# Antibody variants against a charged surface of a transcriptional regulator

The binder, an antibody Fv, covered a patch of a transcriptional regulator made up of an acid-bearing helix, the lysine-rich loop after it and the start of the next helix. No experiment stands behind the structures or outcomes given here, all of which were model predictions.

Target sequence: MQKLTNKEEEIMHIIWKLEKAFVKDVMAEIETKKPHYNTLSTIVRNLEEKRYVSHNAYGNTHQYYPLVTKEAYRKKYMASAIQHYFNDSYKNVISFFAKEEKISVEDLKEIINLIEKEQS

Starting design: VH: EVQLVESGGGLVKPGGSLRLSCAASGFTFDSYKMHWVRQTPEKRLEWVATITSRSGTTYFPDSVKGRFTISRDNAKNSLYLQMNSLRAEDTAVYYCAREGYEEDDDDYEYEIVWGQGTTVTVSS VL: DIVMTQTPLSLSVTPGQPASISCKSSQRLEDGDEYADLNWYLQKPGQSPQLLIYYASSRASGVPDRFSGSGSGTDFTLKISRVEAEDVGVYYCMQDLTWPYTFGGGTKVEIK

In silico complex, binder last:
Amino acid sequence: MQKLTNKEEEIMHIIWKLEKAFVKDVMAEIETKKPHYNTLSTIVRNLEEKRYVSHNAYGNTHQYYPLVTKEAYRKKYMASAIQHYFNDSYKNVISFFAKEEKISVEDLKEIINLIEKEQS
Amino acid sequence: EVQLVESGGGLVKPGGSLRLSCAASGFTFDSYKMHWVRQTPEKRLEWVATITSRSGTTYFPDSVKGRFTISRDNAKNSLYLQMNSLRAEDTAVYYCAREGYEEDDDDYEYEIVWGQGTTVTVSS
Amino acid sequence: DIVMTQTPLSLSVTPGQPASISCKSSQRLEDGDEYADLNWYLQKPGQSPQLLIYYASSRASGVPDRFSGSGSGTDFTLKISRVEAEDVGVYYCMQDLTWPYTFGGGTKVEIK
């Protein structure tokens, strides 16, 4: 799965939300600085070349839809971040956020209880 | 034919409220970003609200933030502006505006289509 | 907010003569591409504004070729090669790079 640029990722999130979209539909959802129409069209074609989207033809225009789910992308992104910044250690991830006070002892106890339940 | 017809303008006292409506026809309403734009008696133009096509994400300038609310009903092809805590400086002609692209073969055309406007007067 | 400054505030033009209107923005109107998000509108007396030019130089549908836009970055110009009676009104530049979209103060064009 090829990495997305920041612009490609922004556009991919819009396509995930719309589920199927023409380029004009994506333009109508953009919340940040507005790109040129041809620039957006190129970004969507790059997403297709990278196999993140495909299209249905409607006359001379294309309606794009995701091939890669948002969840699959999120899972791959998290795996890459954990590899690069935490040495493939989920323990290091939990330790980092615990030191940042983002995960409480009570949260950890709840997670431990859930894990013990699933292990029968 | 694309049409945007505003209604709901009128005279209101400071601190009062009005709700503007925009009836849209002749196009696929839920494919377009919609706006409210006002023109003051001094002929200055100001974008006062925008709403994205399907997500319904809204934006406002500081001059009206917290007082104005924009909404759309895509099933009824209608756009609304709720104006609360009105002030004298809110006196203006309010236009409904549609922003989008029309695709034709290998080409496109950018459009902003404006309605005829509805007048809001905030006066004691 | 991006501030748009128009000059002059008014023009009085002999029919058939050219006119030129300047618009300056407080920041560049390109975002990662070479296209400026700069528009020109004409508001004729008694009408709502009508789009003339988008992307600094592209004419909207139905706009006569005597209207031309140019410029990039922060400096933009609208030219009317031969002013006609129907061109009377107030001209506005507008940026739609980022919210809030903002207008210049307007330039009133009259026939003398």

Binder residues carry H: for the heavy chain or L: for the light chain, and unprefixed residues belong to the target. Numbering is sequential along each chain and follows no antibody scheme. Each mutant was made from and compared with the working design, the best one up to that point.

## 1. H:R54Y, H:Y59R, H:E99D and L:D96E

H:Arg54 lay against Leu18 and paired with Asp25, H:Tyr59 hydrogen-bonded to Glu31, and both H:Glu99 and L:Asp96 formed salt bridges with Lys34. Replacing them together was predicted to be severely damaging. The mutant had no reliable modelled pose. Disrupted charge pairing was a plausible cause, but no single substitution could be blamed.

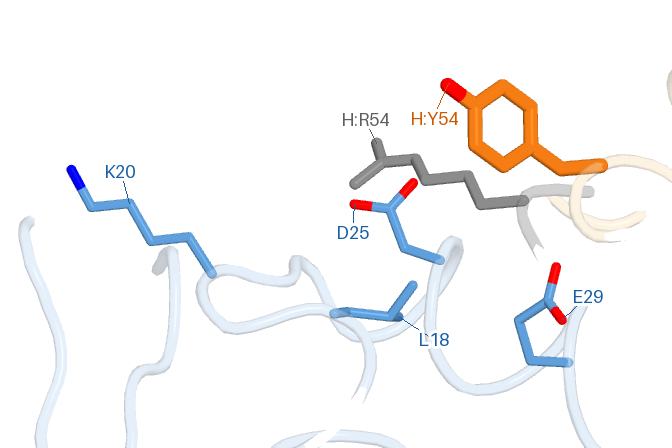
H:R54Y is shown with the old side chain in gray, the new one in orange, and target residues Leu18, Lys20, Asp25 and Glu29 in blue. The close-ups each come from a single predicted structure, whose polar contacts are dashed; the text goes by what most predictions agree on, which may be fewer bonds.

## 2. H:S53K, H:Y110F, L:D33N and L:Y101G

H:Ser53 hydrogen-bonded to Ala28 and Glu29, H:Tyr110 to Lys34, and L:Asp33 to Thr39 and the His36 backbone, while L:Tyr101 grazed Lys34. The prediction for this set was strongly damaging, so the starting design stayed. Without a dependable pose, the contacts offered no explanation.

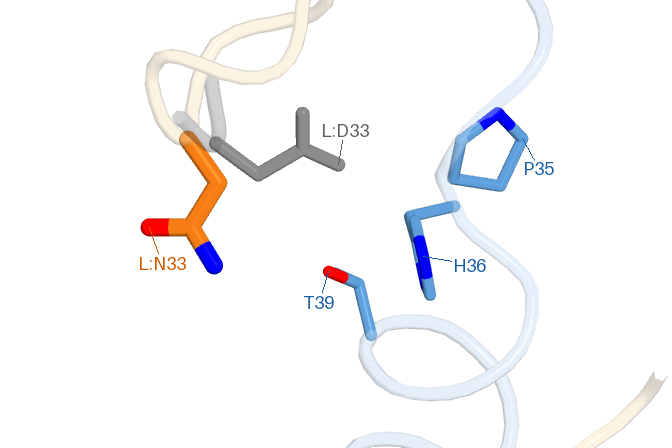
L:D33N is overlaid on the earlier design's pose beside Pro35, His36 and Thr39.

## 3. L:L97Y

In CDR-L3, L:Leu97 rested on Lys33 and shared a backbone hydrogen bond with Lys34. Tyrosine was predicted to be highly advantageous and entered the working design.

L:Tyr97 still lay against Lys33, though without the backbone bond. Elsewhere, L:Glu34 reached His36 and Thr39 and H:Ser53 settled against Ala28, while H:Tyr108 left His36 and H:Tyr59 lost its bond to Glu31. An aromatic face may have suited the lysine's long hydrocarbon stem, although the surrounding rearrangement could also have contributed.

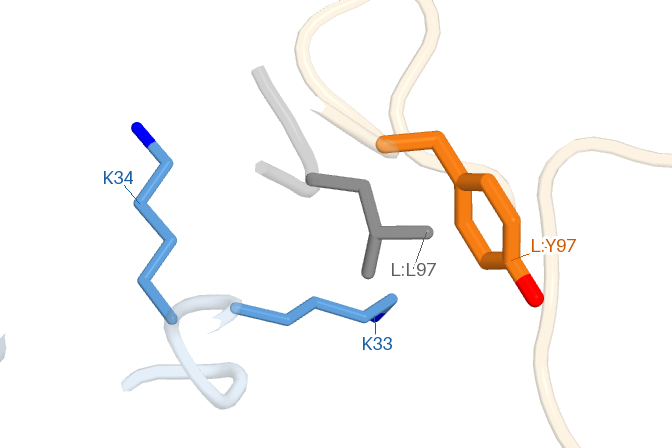
L:L97Y is shown with Lys33 and Lys34.

## 4. H:K33W

H:Lys33 of CDR-H1 sat against Ala28. Tryptophan here was heavily damaging in the prediction and was dropped. It contacted Ala28 and Lys34 and bonded to the Ala28 backbone, and H:Arg54 gained a salt bridge with Glu29. However, H:Ser53 and H:Ser55 lost backbone hydrogen bonds, and H:Arg54 left Leu18. The bulky indole probably made its contacts at the expense of CDR-H2's fit.

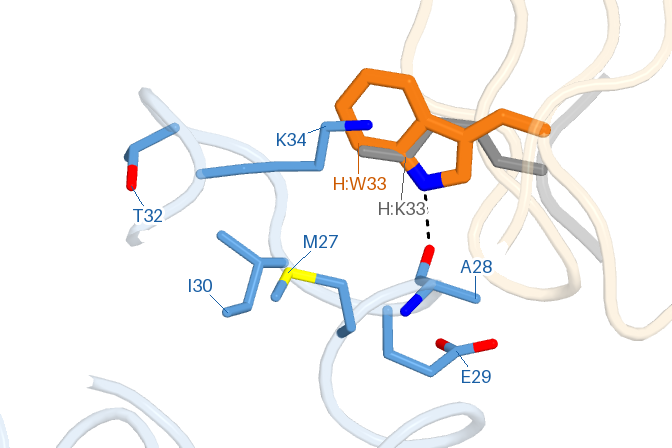
H:K33W is shown among Met27, Ala28, Glu29, Ile30, Thr32 and Lys34.

## 5. H:S53D

H:Ser53 of CDR-H2 nestled against Ala28 and used both backbone and side chain to bond to Ala28 and Glu29. Aspartate was predicted to be very damaging and was not kept. No trustworthy pose emerged. A carboxylate would probably have been repelled by Glu29, and it could not donate hydrogen bonds as the serine hydroxyl had.

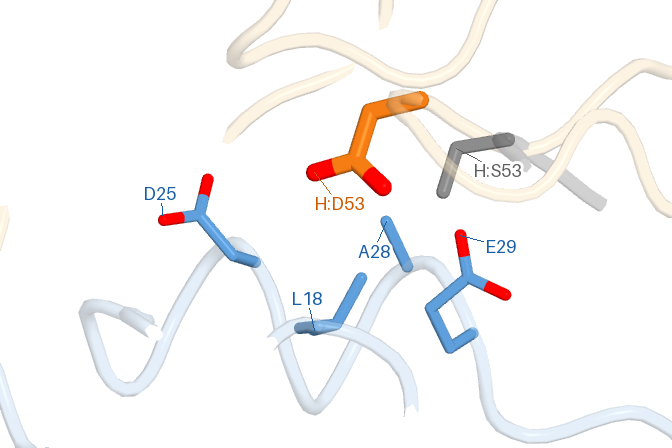
H:S53D is shown near Leu18, Asp25, Ala28 and Glu29.

## 6. H:T52Y, H:Y101Q, H:E103W and L:D37L

H:Thr52 touched Glu29, and H:Tyr101 lay on Met27 and Tyr37. H:Glu103 bonded to Tyr37 and the Lys24 backbone, while L:Asp37 paired with Lys33 and bonded to His36. A large damaging effect was predicted, leaving the working design unchanged. The binder could not be placed with confidence. Crowding or lost polar contacts may have been responsible, but the substitutions could not be separated.

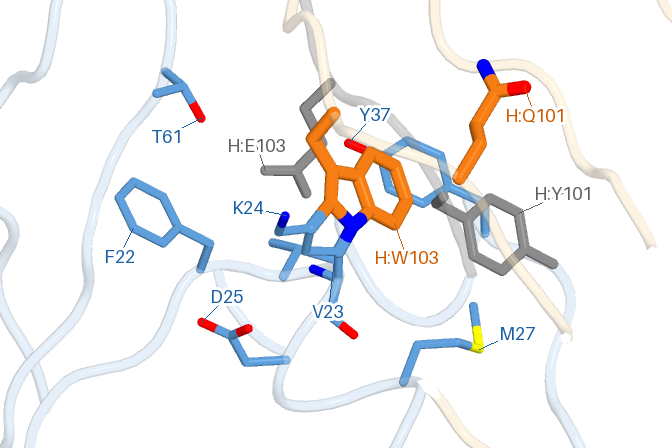
H:E103W and H:Y101Q are shown with target residues including Lys24, Met27, Tyr37 and Thr61.

## 7. H:K33Y

This mutant put tyrosine in place of H:Lys33, the neighbour of Ala28. It was predicted to be severely damaging and was set aside. Its pose was uncertain, but the matching outcome with tryptophan suggested that this site accommodated a slender, flexible cation better than a neutral, rigid ring.

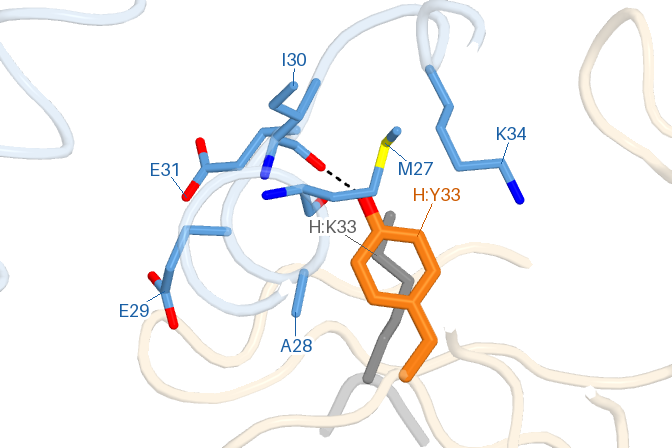
H:K33Y is shown beside Met27, Ala28, Glu29, Ile30, Glu31 and Lys34.

## 8. H:S53K

Lysine replaced H:Ser53, the hydrogen-bonding partner of Ala28 and Glu29. The predicted effect was strongly damaging, so serine remained. No reliable pose was obtained. Since both charges fared badly despite the acidic surroundings, the site probably needed serine's small size and hydroxyl. This substitution might also have been enough to account for mutant 2.

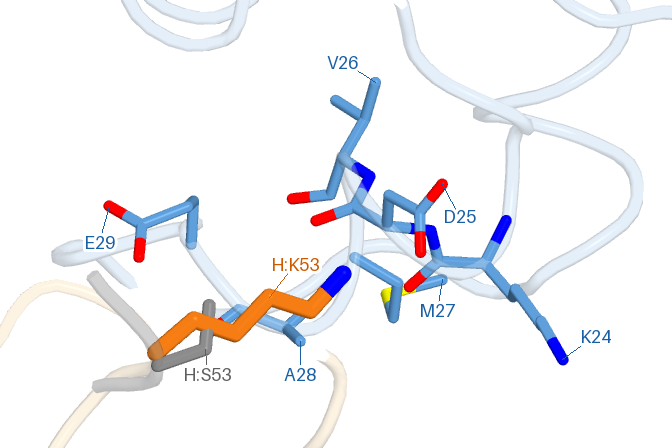
H:S53K is overlaid on the earlier design's pose along the stretch from Lys24 to Glu29.

## 9. L:Y97A

L:Tyr97, which lay against Lys33, was shortened to alanine. Removing the ring was predicted to be damaging, and tyrosine was retained. Alanine only brushed Thr32, Lys33 and Lys34. L:Glu34 lost His36 and Thr39, L:Asp37 lost its salt bridge with Lys33, and H:Tyr108 returned to His36. This partial reversal of mutant 3 suggested that the tyrosine also helped position CDR-L1.

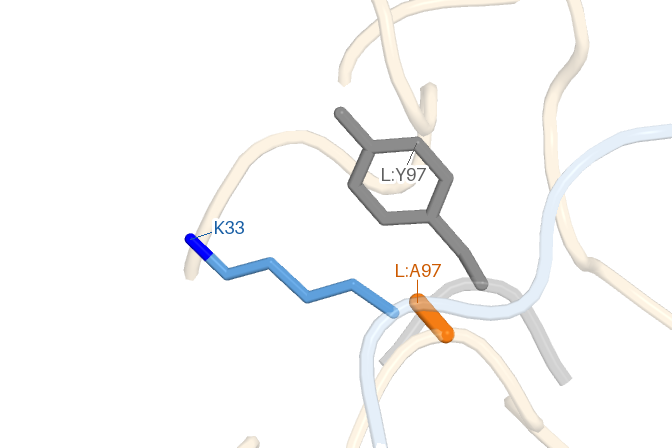
L:Y97A is shown next to Lys33.

## 10. L:E34N

L:Glu34 of CDR-L1 leaned on His36 and hydrogen-bonded to Thr39. Asparagine came out as damaging in the prediction and was not carried forward. It made no lasting target contact, although H:Tyr108 regained His36. The shorter, neutral side chain probably lacked the reach or charge to hold the same partners.

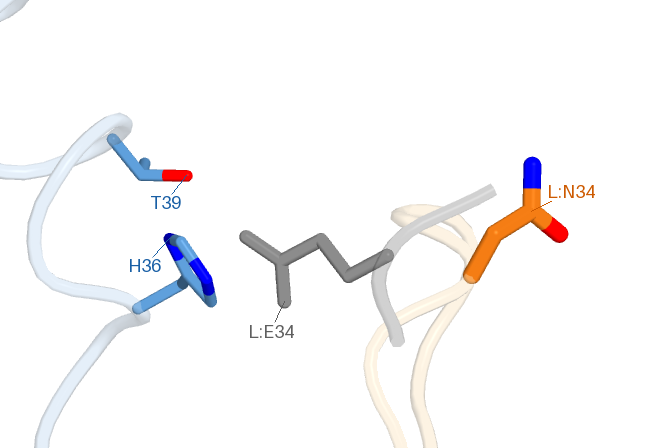
L:E34N is shown with His36 and Thr39.

## 11. H:K33Y, H:T57N, L:R59Q and L:Y101F

H:Lys33 touched Ala28, H:Thr57 bonded to Glu31, L:Tyr101 skimmed Lys34, and L:Arg59 had no consistent partner on the target. Together the substitutions were predicted to be highly damaging and were discarded. The pose was unresolved. H:K33Y alone had been very costly, so this mutant said little about the others.

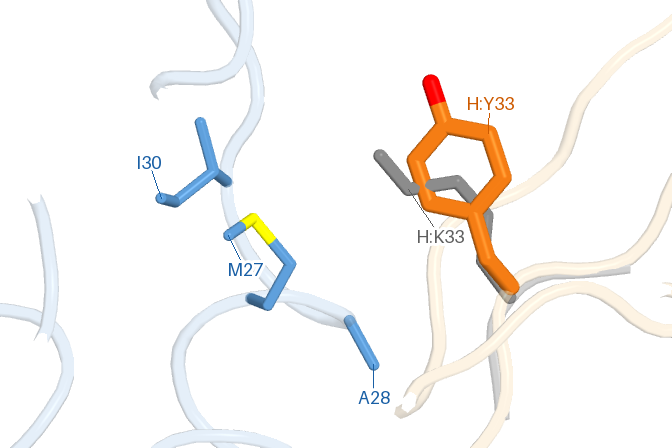
H:K33Y is overlaid on the earlier design's pose near Met27, Ala28 and Ile30.

## 12. H:D105G

Within an acidic run of CDR-H3, H:Asp105 touched and hydrogen-bonded to Asn60. Glycine was predicted to be advantageous and joined L:L97Y in the working design. Its backbone bonded to Thr61, and H:Glu103 also came to rest on that residue. Glycine's conformational freedom may have let the loop approach the target strand more closely.

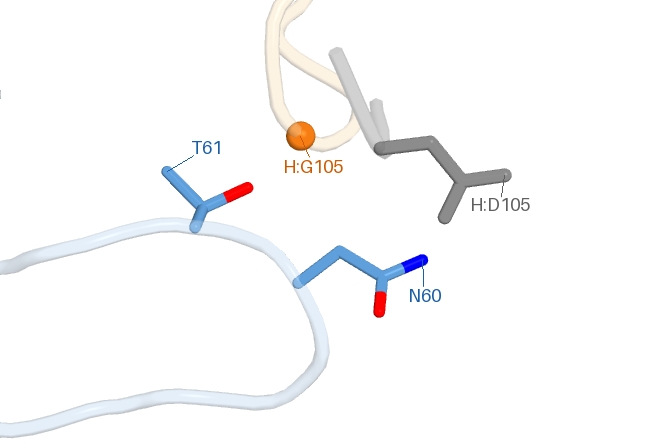
H:D105G is shown with Asn60 and Thr61.

## 13. H:T52L, H:T57N, H:Y108E and L:Y97F

H:Thr52 contacted Glu29, H:Thr57 bonded to Glu31, H:Tyr108 rested on Tyr37, and L:Tyr97 lay against Lys33. The combination was heavily damaging by prediction and was not adopted.

The binder shifted on the target. H:Leu52 still met Glu29, and L:Phe97 held Lys33 with added backbone bonds, but H:Asn57 only grazed Lys17 and H:Glu108 found no stable contact. Despite some gains elsewhere, H:Ser53 lost its packing and backbone bond with Ala28, and H:Lys33 came close to the like-charged Lys34. A less well seated heavy chain was a likely cause, though no substitution was isolated.

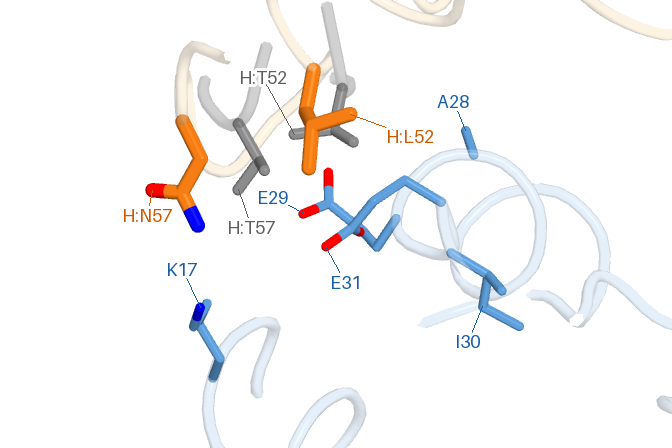
H:T52L and H:T57N are shown with Lys17, Ala28, Glu29, Ile30 and Glu31.

## 14. H:S31T

H:Ser31 of CDR-H1 made only glancing contact with Asp25 and Ala28. Threonine was predicted to be tolerated, with essentially no change, and the working design stayed as it was. It touched the same residues just as lightly, so the extra methyl group apparently had room but little to do.

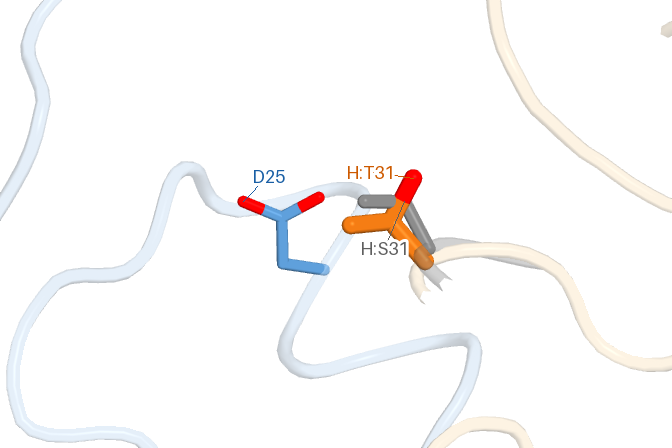
H:S31T is shown beside Asp25.

## 15. H:S31T, H:Y110I, L:Y35A and L:D37Y

H:Ser31 brushed Asp25 and Ala28, and H:Tyr110 lightly touched Lys34. In CDR-L1, both the L:Tyr35 backbone and L:Asp37 hydrogen-bonded to His36. This set was predicted to be advantageous and became the working design.

L:Tyr37 lay against Pro35 and His36 and bonded to Lys33 and the backbones of Lys34 and His36. L:Ala35 kept the backbone bond, H:Thr31 stayed peripheral, and H:Ile110 made no persistent contact. H:Asp104 also gained a bond to Asn60. The new tyrosine plausibly fitted the target loop better, perhaps using room freed by the smaller side chains, but the gain could be assigned only to the set.

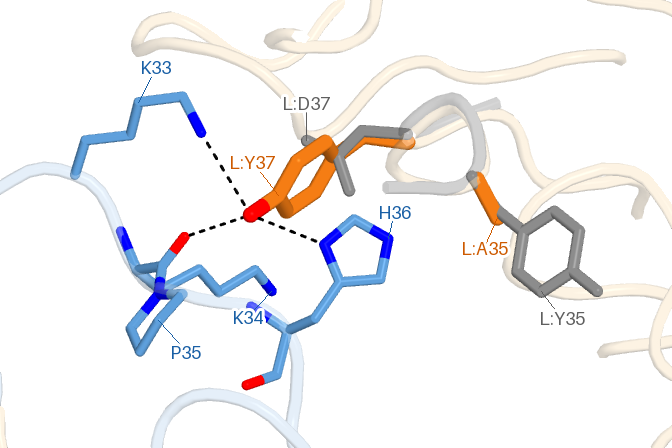
L:D37Y and L:Y35A are shown with Lys33, Lys34, Pro35 and His36.

## The resulting design and what the target favored

Mutant 15 was the best design overall, carrying H:S31T, H:D105G, H:Y110I, L:Y35A, L:D37Y and L:L97Y. It was predicted to be far better than the start, and its interface was modelled with confidence.

Final design: VH: EVQLVESGGGLVKPGGSLRLSCAASGFTFDTYKMHWVRQTPEKRLEWVATITSRSGTTYFPDSVKGRFTISRDNAKNSLYLQMNSLRAEDTAVYYCAREGYEEDGDDYEIEIVWGQGTTVTVSS VL: DIVMTQTPLSLSVTPGQPASISCKSSQRLEDGDEAAYLNWYLQKPGQSPQLLIYYASSRASGVPDRFSGSGSGTDFTLKISRVEAEDVGVYYCMQDYTWPYTFGGGTKVEIK

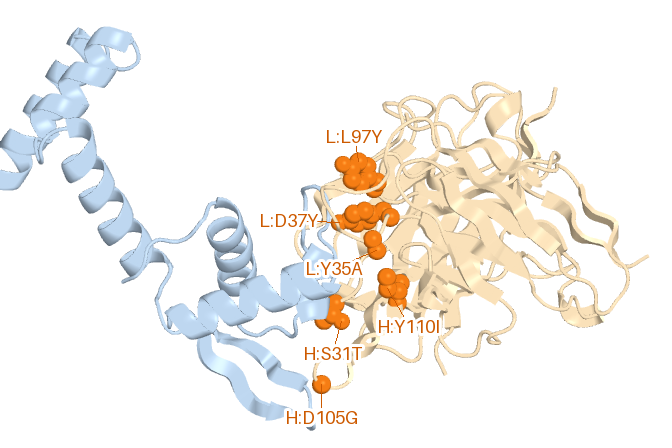
The whole final complex is shown with the target in pale blue, the binder in pale orange and the side chains that differ from the start as orange spheres.

Against Ala28, Glu29 and Glu31, the predictions favored a closely fitted CDR-H2 rich in small hydroxyl side chains. The evidence was clearest for H:Ser53, which was flanked by H:Thr52, H:Ser55 and H:Thr57, with the flexible H:Lys33 nearby.

Along the stretch from Lys33 to Tyr37, they favored aromatic rings combined with acids. L:Tyr97 lay on Lys33, the long acidic L:Glu34 reached His36, and H:Glu99 and L:Asp96 paired with Lys34. L:Tyr37 covered Pro35 and His36, while H:Tyr101, H:Glu103 and H:Tyr108 met Tyr37. Of these positions, only L:97 and L:34 were varied alone. Near Thr61, glycine was preferred to aspartate at H:105.

The predictions argued against aromatic bulk at H:33, either charge at H:53, and trimming L:Tyr97 or L:Glu34. New contacts did not appear to compensate when CDR-H2 lost its backbone hold on the target helix.